Researcher: The target is the sulfurtransferase complex subunit TusB: MTLHLLSRMIETREVAALLNATLRPGDTCLFIQSGVYLAVNNRFGELFSSPVSETVNFRALADHVSARGLSDLLAPKIHTIDYTEFVTLSAENDKCITW

The starting antibody Fv, with each chain numbered sequentially, is: VH: QVQLVQSGAEVKKPGSSVKVSCKASGGSISDSFISWVRQAPGQGLEWMGWIFRLIDQTNYAQKFQGRVIITADESSNTAYMELNSLKSEDTAVYYCAKLPGYYIGSPSSSGDERSDIWGQGTMVTVSS VL: DIVLTQTPLSLPVSLGDQASISCRSSQSLVNSRGNTFLHWYLQKPGQSPKLLIYKVSNRASGVPDRFSGSGSGTDFTLKISRVEAEDLGVYFCSQDLQKLETTFGAGTKLELK

Here is the predicted structure of the unmutated complex.
């Protein structure tokens, strides 16, 4: 399984299409840094509209979300995690891709 | 494709400090864990800590807590390990590495995430 | 606190021999989700260490299939089915169960008789 680390805004359709084509069932997407803006309700729905996204786990790093004032704006599928959980996710996956 | 190139050998006196650099090429220093591991002559491997700059986190082995400082500079794509209050038993080769269970890839990466990457090592000799 | 004990510390072999190296942990290396955080490295003379096996039995990229890992909980084994000259060096087991805080075994030197 793959951990997809979303660390910045996705500004082009080409990157968005590549991300969605790369997702596999059981993968995890983790939003960090400015990538947490992709986890906001309207942006999240636009980015993750493919059927495979329903089999993907969505997480956001709590400190990065709160630092940007986004805690109440996250899409319903997003669950926040702390740094300890982040380290666990990184160790449990076979592969990590930073976007 | 990703490579880690370390600074050159150093000779230090007891009580002084050393700062070893680890420059990444073909990838970012910031988007994965960078670990520091040392090896005294004829001895085994000893983990010192890691940094993951993108999440602003460090973790140190208890033995080195209070003496080691691990940092990274995104603008120079370089990680650093500073060891203070040096003793003769700190004489070792110091490695930086991207170890298994850490992030080492990107969408454009040709690397296999099931591999590790090590710097060439930096010999630090502490003698009076 | 987790101590890894490797045996033997030295393993003299002839080329073509089968070799077996043991690593025992003072605590279980299995986390609450059933993953086991035991890895094997080879350090060839004059070189940096390099990953061979991760999470007990998975070969790292480029590692030949003559290398295999096995074990569970606290007892682990690395086997080499036919030793080649490029396999000589020091083998380390490692664990990183808690927050990727790594410890290493003392090493096993695989050397020619």
């Amino acid at each position: 399984m793959t951990l997809h680390l979303l660390s910045r805004m996705i500004e082009t359709r080409e990157v968005a299409a590549l991300l969605n084509a790369t997702l596999r069932p059981g993968d995890t997407c983790l939003f960090i840094q400015s990538g947490v803006y992709l986890a906001v309700n309207n942006r999240f729905g636009e980015l993750f509209s493919s059927p495979v996204s329903e089999t993907v786990n969505f997480r956001a790093l709590a400190d990065h979300v709160s630092a940007r004032g986004l805690s109440d704006l996250l899409a319903p599928k997003i669950h926040t995690i702390d740094y300890t959980e982040f380290v666990t996710l990184s160790a449990e996956n076979d592969k990590c891709i930073t976007w | 494709q990703v490579q880690l190139v370390q600074s050159g050998a150093e000779v230090k006196k007891p009580g002084s400090s050393v700062k070893v650099s680890c420059k990444a090429s073909g990838g970012s220093i910031s988007d994965s864990f960078i670990s520091w591991v040392r090896q005294a002559p004829g001895q085994g491997l000893e983990w010192m800590g890691w940094i993951f700059r993108l999440i602003d986190q460090t973790n140190y082995a208890q033995k080195f807590q209070g003496r080691v400082i691990i940092t990274a500079d995104e603008s120079s794509n370089t990680a650093y390990m500073e060891l203070n209050s040096l003793k003769s038993e700190d004489t070792a080769v110091y490695y930086c590495a991207k170890l298994p269970g850490y992030y080492i890839g990107s969408p454009s990466s040709s690397g296999d995430e099931r591999s590790d990457i090590w710097g060439q090592g930096t010999m630090v000799t502490v003698s009076s | 606190d987790i101590v890894l004990t490797q045996t033997p510390l030295s393993l003299p072999v002839s080329l073509g021999d089968q070799a077996s190296i043991s690593c025992r942990s003072s605590q279980s290396l299995v986390n609450s989700r059933g993953n086991t955080f035991l890895h094997w490295y080879l350090q060839k003379p004059g070189q940096s260490p390099k990953l061979l096996i991760y999470k007990v039995s998975n070969r790292a990229s480029g590692v030949p299939d003559r290398f295999s890992g096995s074990g569970s909980g606290t007892d682990f084994t690395l086997k080499i089915s036919r030793v080649e000259a490029e396999d000589l060096g020091v083998y380390f087991c490692s664990q990183d169960l808690q927050k990727l805080e790594t410890t290493f075994g003392a090493g096993t030197k695989l050397e020619l008789k």

Modeller: Every structure here, and every verdict on whether binding rises, falls or holds, is computed rather than measured.

Researcher: Does the first step, heavy G101M with light R33N, compromise recognition of the target?

Modeller: No, predicted recognition is about the same, so the starting design remains the current lead. Heavy G101 only grazes target S90 and A91, while methionine rests against A91. Light N33 keeps the arginine's contact with target E92 but loses its salt bridge. Either that bridge is dispensable here or the two edits offset each other.

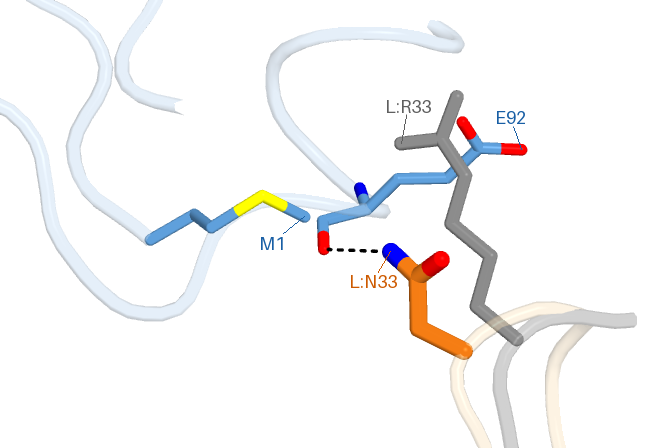
Light R33N near target M1 and E92, overlaid on the new pose, with the old side chain gray, the new one orange and target residues blue. Each close-up shows one of several predicted models, with close polar atoms joined by dashes; some don't hold up in repeat predictions, and the text doesn't count them.

Researcher: What happens when the binder carries heavy L54H/S106M?

Modeller: Binding is predicted to deteriorate. In the current lead, heavy L54 lies against target I32 and makes a backbone hydrogen bond to Q33, while heavy S106 skims target I97 and T98. The variant cannot be placed reliably, so contacts cannot tell us which edit hurts.

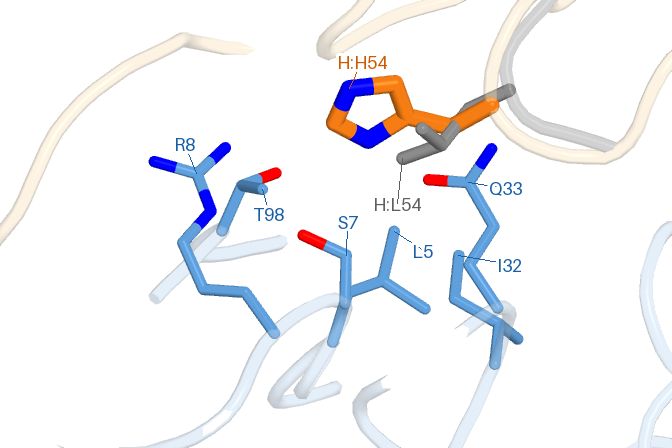
Heavy L54H, with target residues including I32 and Q33.

Researcher: What does light R33I/N35T do to affinity?

Modeller: Reduces it, by prediction. Isoleucine cannot replace the salt bridge from light R33 to target E92, a residue that light N35 only just reaches. The new pose is uncertain, and the pair alone does not separate the two effects.

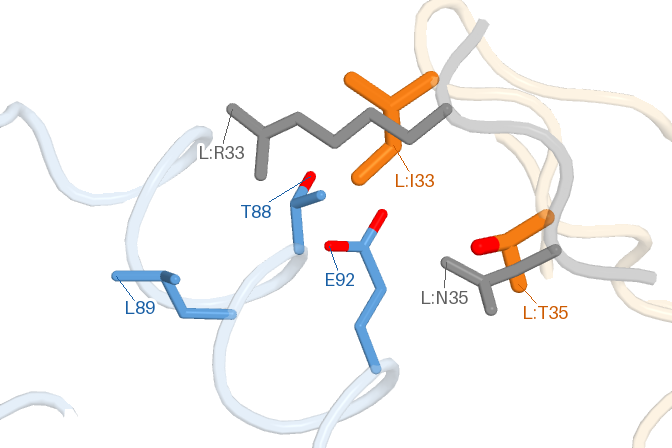
Light R33I/N35T with target T88, L89 and E92.

Researcher: And if we go with light R33I alone?

Modeller: Modelled binding gets weaker, so this edit is harmful by itself. Again there is no dependable pose. Since asparagine is tolerated in the first pair, I infer that a polar side chain suits the neighbourhood of target E92 better than a branched, greasy one.

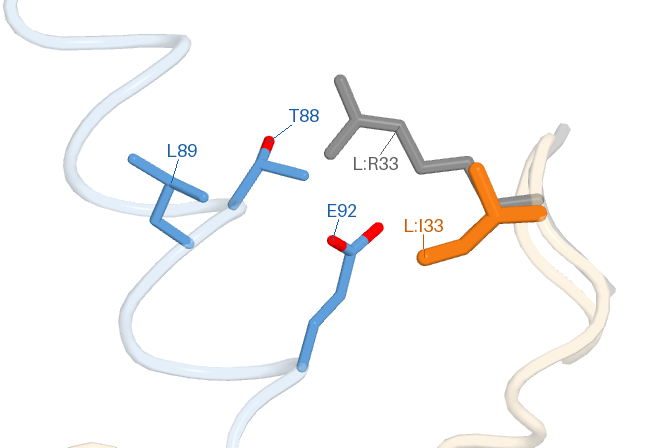
Light R33I laid onto the earlier pose, beside target T88, L89 and E92.

Researcher: Does light K99N/L100R compromise recognition?

Modeller: No, predicted recognition improves, and this becomes the current lead. Light position 99 stays at the fringe, brushing target T84 and V87 and now Y83. Light L100 sits against target V87 and A91, whereas arginine keeps only V87. Elsewhere, heavy Y103 gains contact with target K95. These small changes do not clearly explain the gain or single out either edit.

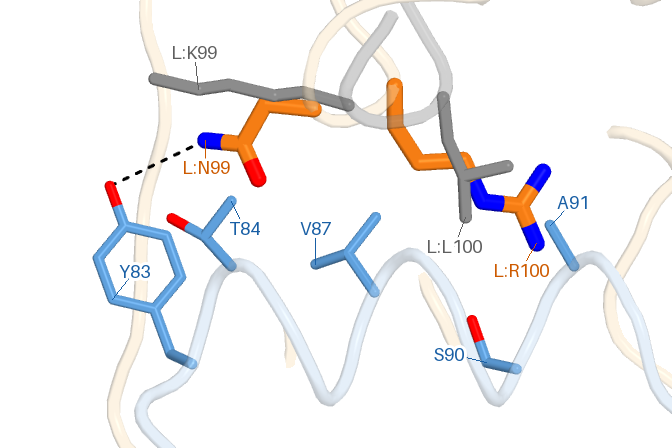
Light K99N/L100R with target Y83, T84, V87, S90 and A91.

Researcher: What happens when that lead carries heavy G101E?

Modeller: Binding is expected to stay level, and the edit is not kept. Glycine's faint touch on target S90 and A91 disappears, and the glutamate finds no lasting partner on the target.

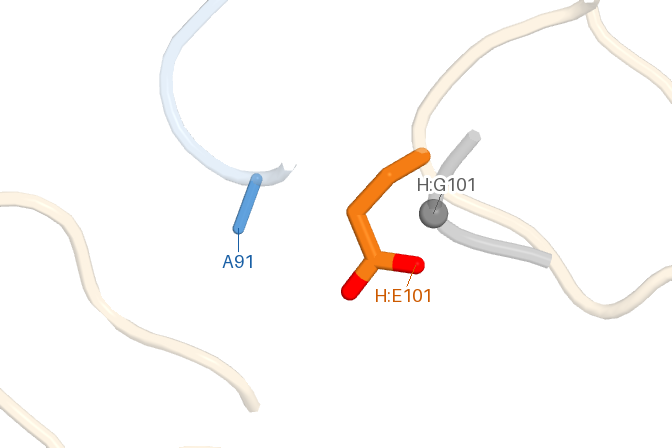
Heavy G101E near target A91.

Researcher: What does heavy D31T/G101R do to affinity?

Modeller: It reduces predicted affinity. Heavy position 31 hardly reaches target T98 with either side chain. The new arginine hydrogen-bonds to the backbone of target N93, but heavy Y102 comes away from target C96. A long side chain may disturb the loop, though the threonine could share the blame.

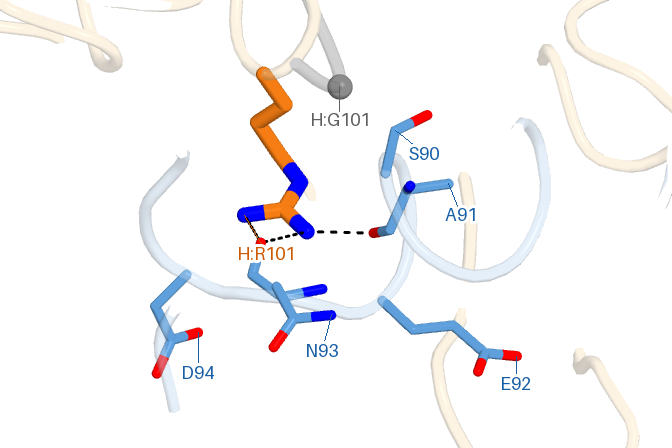
Heavy G101R beside the target stretch from S90 to D94.

Researcher: What happens if we go with heavy Y103F/G105A?

Modeller: Computed binding improves, and both edits join the current lead. Heavy Y103 lies against target D94 and K95, with a backbone bond to C96. Phenylalanine instead settles among target L3, L5, F86, S90, C96 and T98. Heavy A105 gives up glycine's backbone bond to target C96 and just skims T98, while heavy I104 now pairs its backbone with both. Heavy I55 gains target Y83, and heavy Y102 loses its packing on target S90 and C96. Dropping the hydroxyl plausibly lets the ring occupy a largely hydrophobic patch, but alanine may also help rearrange the loop.

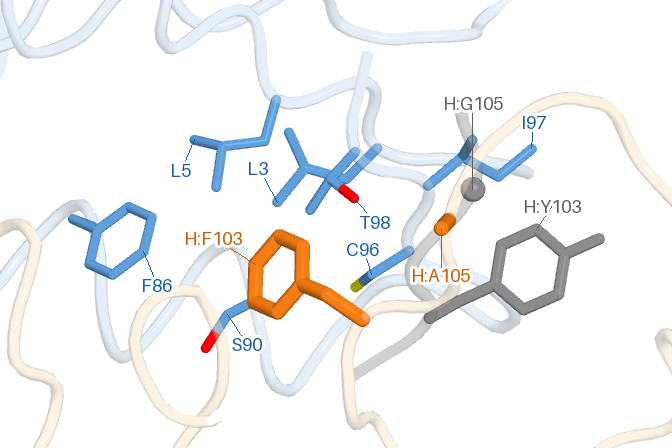
Heavy Y103F/G105A, overlaid on the new pose, with target L3, L5, F86, S90 and C96 to T98.

Researcher: Does light R33E compromise recognition?

Modeller: Yes, predicted recognition suffers. The side chain still touches target E92, but a salt bridge becomes two neighbouring negative charges, which probably repel. Heavy R114 also loses its hydrogen bond to the backbone of target N93.

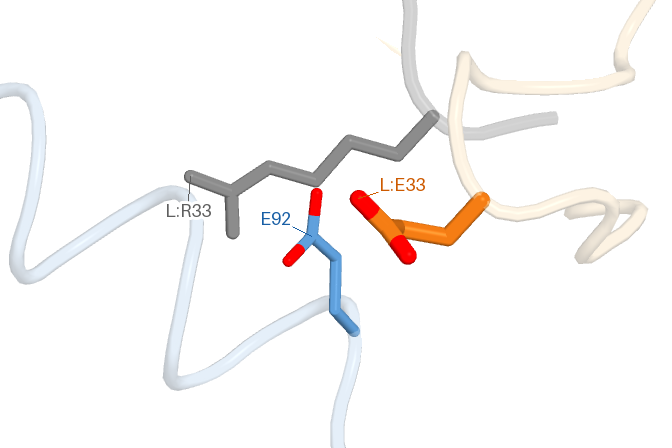
Light R33E beside target E92.

Researcher: What happens when the current lead, now with heavy F103 and A105, carries heavy G101E?

Modeller: Binding is predicted to deteriorate. Glycine lightly touches target S90 and C96, and glutamate only S90. Heavy D56 gains hydrogen bonds to target Q33 and H64, but heavy F33, I55 and F103 lose target S90, Y83 and L3, respectively. The rearranged loop seems less able to accommodate glutamate.

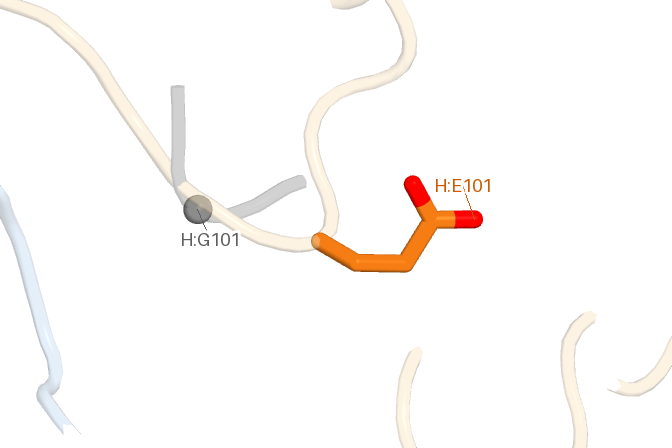
Heavy G101E, with no target residue close enough to be drawn.

Researcher: What does heavy D31E/G101E do to affinity?

Modeller: It cuts predicted affinity sharply. Heavy E31 stays against target T98 but lacks the aspartate's hydrogen bond, and heavy E101 has no stable target contact. The packing losses of the previous step recur, although heavy L54 reaches target S7 and heavy D56 bonds to target H64. The longer acid at heavy position 31 may add to the damage.

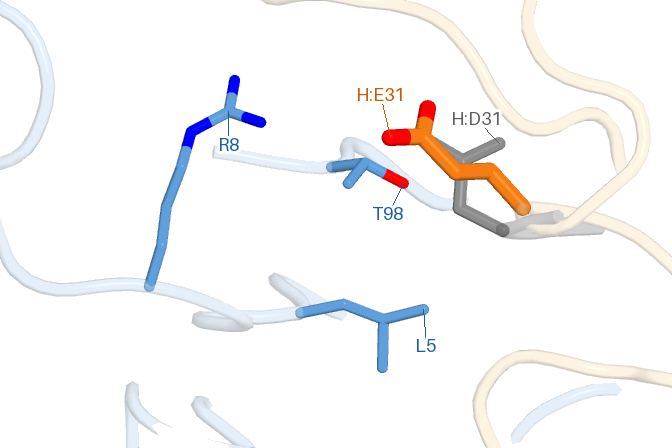
Heavy D31E with target L5, R8 and T98.

Researcher: What happens if we go with light K55H?

Modeller: Modelled binding improves, giving a new current lead. Histidine keeps lysine's hydrogen bond to the backbone of target A91 and also leans on E92. Light N35 now contacts and hydrogen-bonds to that glutamate, while light R33 stops packing against it and adds a salt bridge to target E85. Light R100 loses a hydrogen bond to the backbone of target S90. The compact ring may allow a better polar network along this helix.

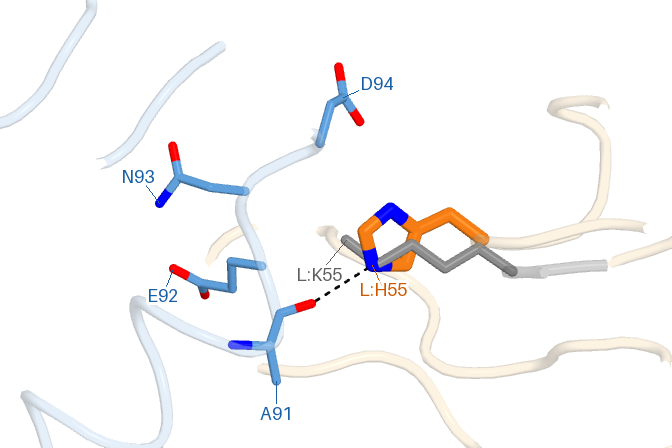
Light K55H with target A91, E92, N93 and D94.

Researcher: Does heavy Y102F compromise recognition?

Modeller: Yes, severely, according to the prediction. The tyrosine only grazes target C96, whereas phenylalanine presses against S90 and C96. Heavy F103, however, leaves target L3, L5 and F86 for contact with K95 and a backbone bond to C96. Light R33 regains packing on target E92. I infer that the new ring displaces its neighbour from a more valuable site.

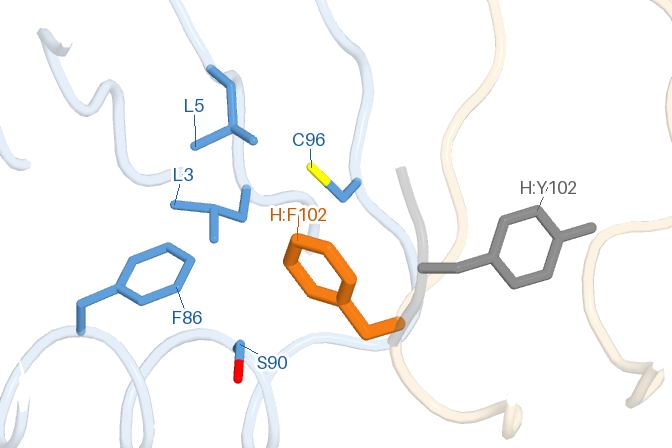
Heavy Y102F with target L3, L5, F86, S90 and C96.

Researcher: What happens when the lead with light H55 carries heavy G101E?

Modeller: Binding is expected to deteriorate greatly. Glutamate holds no steady contact in place of glycine's slight ones with target S90 and C96. Heavy F33 loses target F86 and S90, and heavy I55 loses target Y83. Bonds from heavy D56 to target Q33 and H64, plus heavy P107 meeting target I97, apparently cannot compensate.

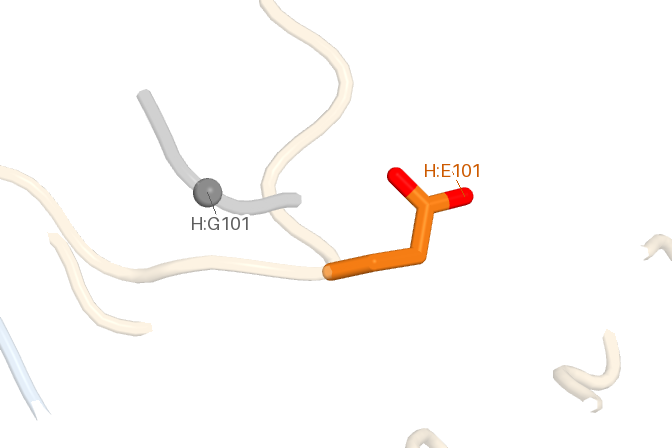
Heavy G101E, overlaid on the new pose, with no target residue near enough to show.

Researcher: What does heavy G101E/Y102F do to affinity?

Modeller: It lowers computed affinity a great deal. Heavy E101 merely brushes target S90, while heavy F102 nestles against target F86, S90 and C96. The binder shifts, gaining contacts with target S7, H64 and K95, but heavy F33, I55 and F103 again lose target S90, Y83 and L3. Neither edit rescues the other.

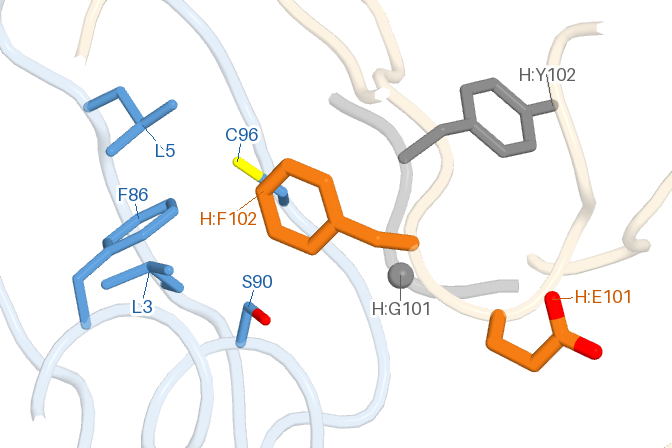
Heavy G101E/Y102F with target L3, L5, F86, S90 and C96.

Researcher: What happens if we go with heavy I104F and light R33K?

Modeller: Predicted binding gets weaker. Heavy I104 rests on target K95 and pairs its backbone with C96 and T98, while phenylalanine only lies against C96. Light K33 touches target E92 without arginine's salt bridges to E85 and E92. The pose moves, with the same packing losses as in the previous step. Either edit could be responsible.

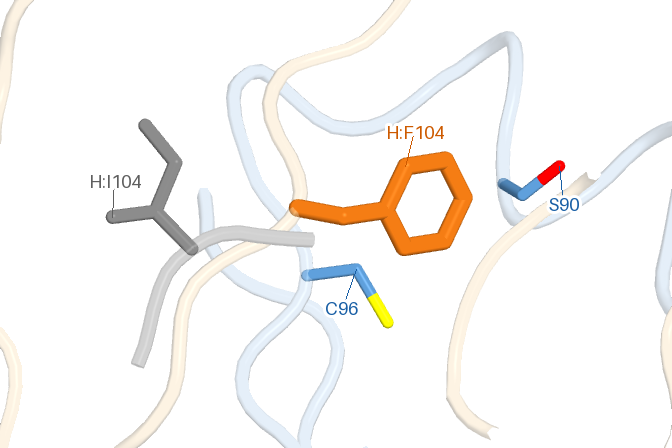
Heavy I104F, overlaid on the new pose, near target S90 and C96.

Researcher: Which design comes out best overall?

Modeller: The one carrying heavy Y103F/G105A and light K55H/K99N/L100R. It is predicted to bind far better than the start, with a confidently modelled interface: VH: QVQLVQSGAEVKKPGSSVKVSCKASGGSISDSFISWVRQAPGQGLEWMGWIFRLIDQTNYAQKFQGRVIITADESSNTAYMELNSLKSEDTAVYYCAKLPGYFIASPSSSGDERSDIWGQGTMVTVSS VL: DIVLTQTPLSLPVSLGDQASISCRSSQSLVNSRGNTFLHWYLQKPGQSPKLLIYHVSNRASGVPDRFSGSGSGTDFTLKISRVEAEDLGVYFCSQDLQNRETTFGAGTKLELK

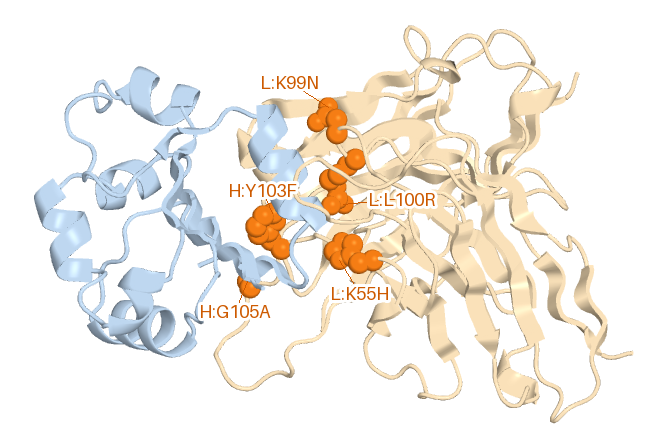
The final complex, with the target pale blue, the binder pale orange and side chains that differ from the start as orange spheres.

Researcher: What does this target want from a binder?

Modeller: The predictions favor a hydrophobic centre with a polar edge. Heavy F103, introduced together with A105, covers the patch around target L3, L5 and F86, while heavy I104 pairs with the target strand at C96 and T98. Aromatic heavy F33, W50 and F52 cover target F86 and V87, and aliphatic heavy L54 and I55 reach target I32, L61 and Y83.

At the edge, they favor polar light N31, N35 and H55 around target E92, with light R33 bridging target E85 and E92. Light R100 lies on target V87 and A91, though its benefit is seen only alongside light N99.

They disfavor isoleucine or glutamate at light position 33. Once heavy F103 is seated, they also favor keeping heavy G101 and Y102: glutamate at the first or phenylalanine at the second brings new contacts, but at the expense of the central packing.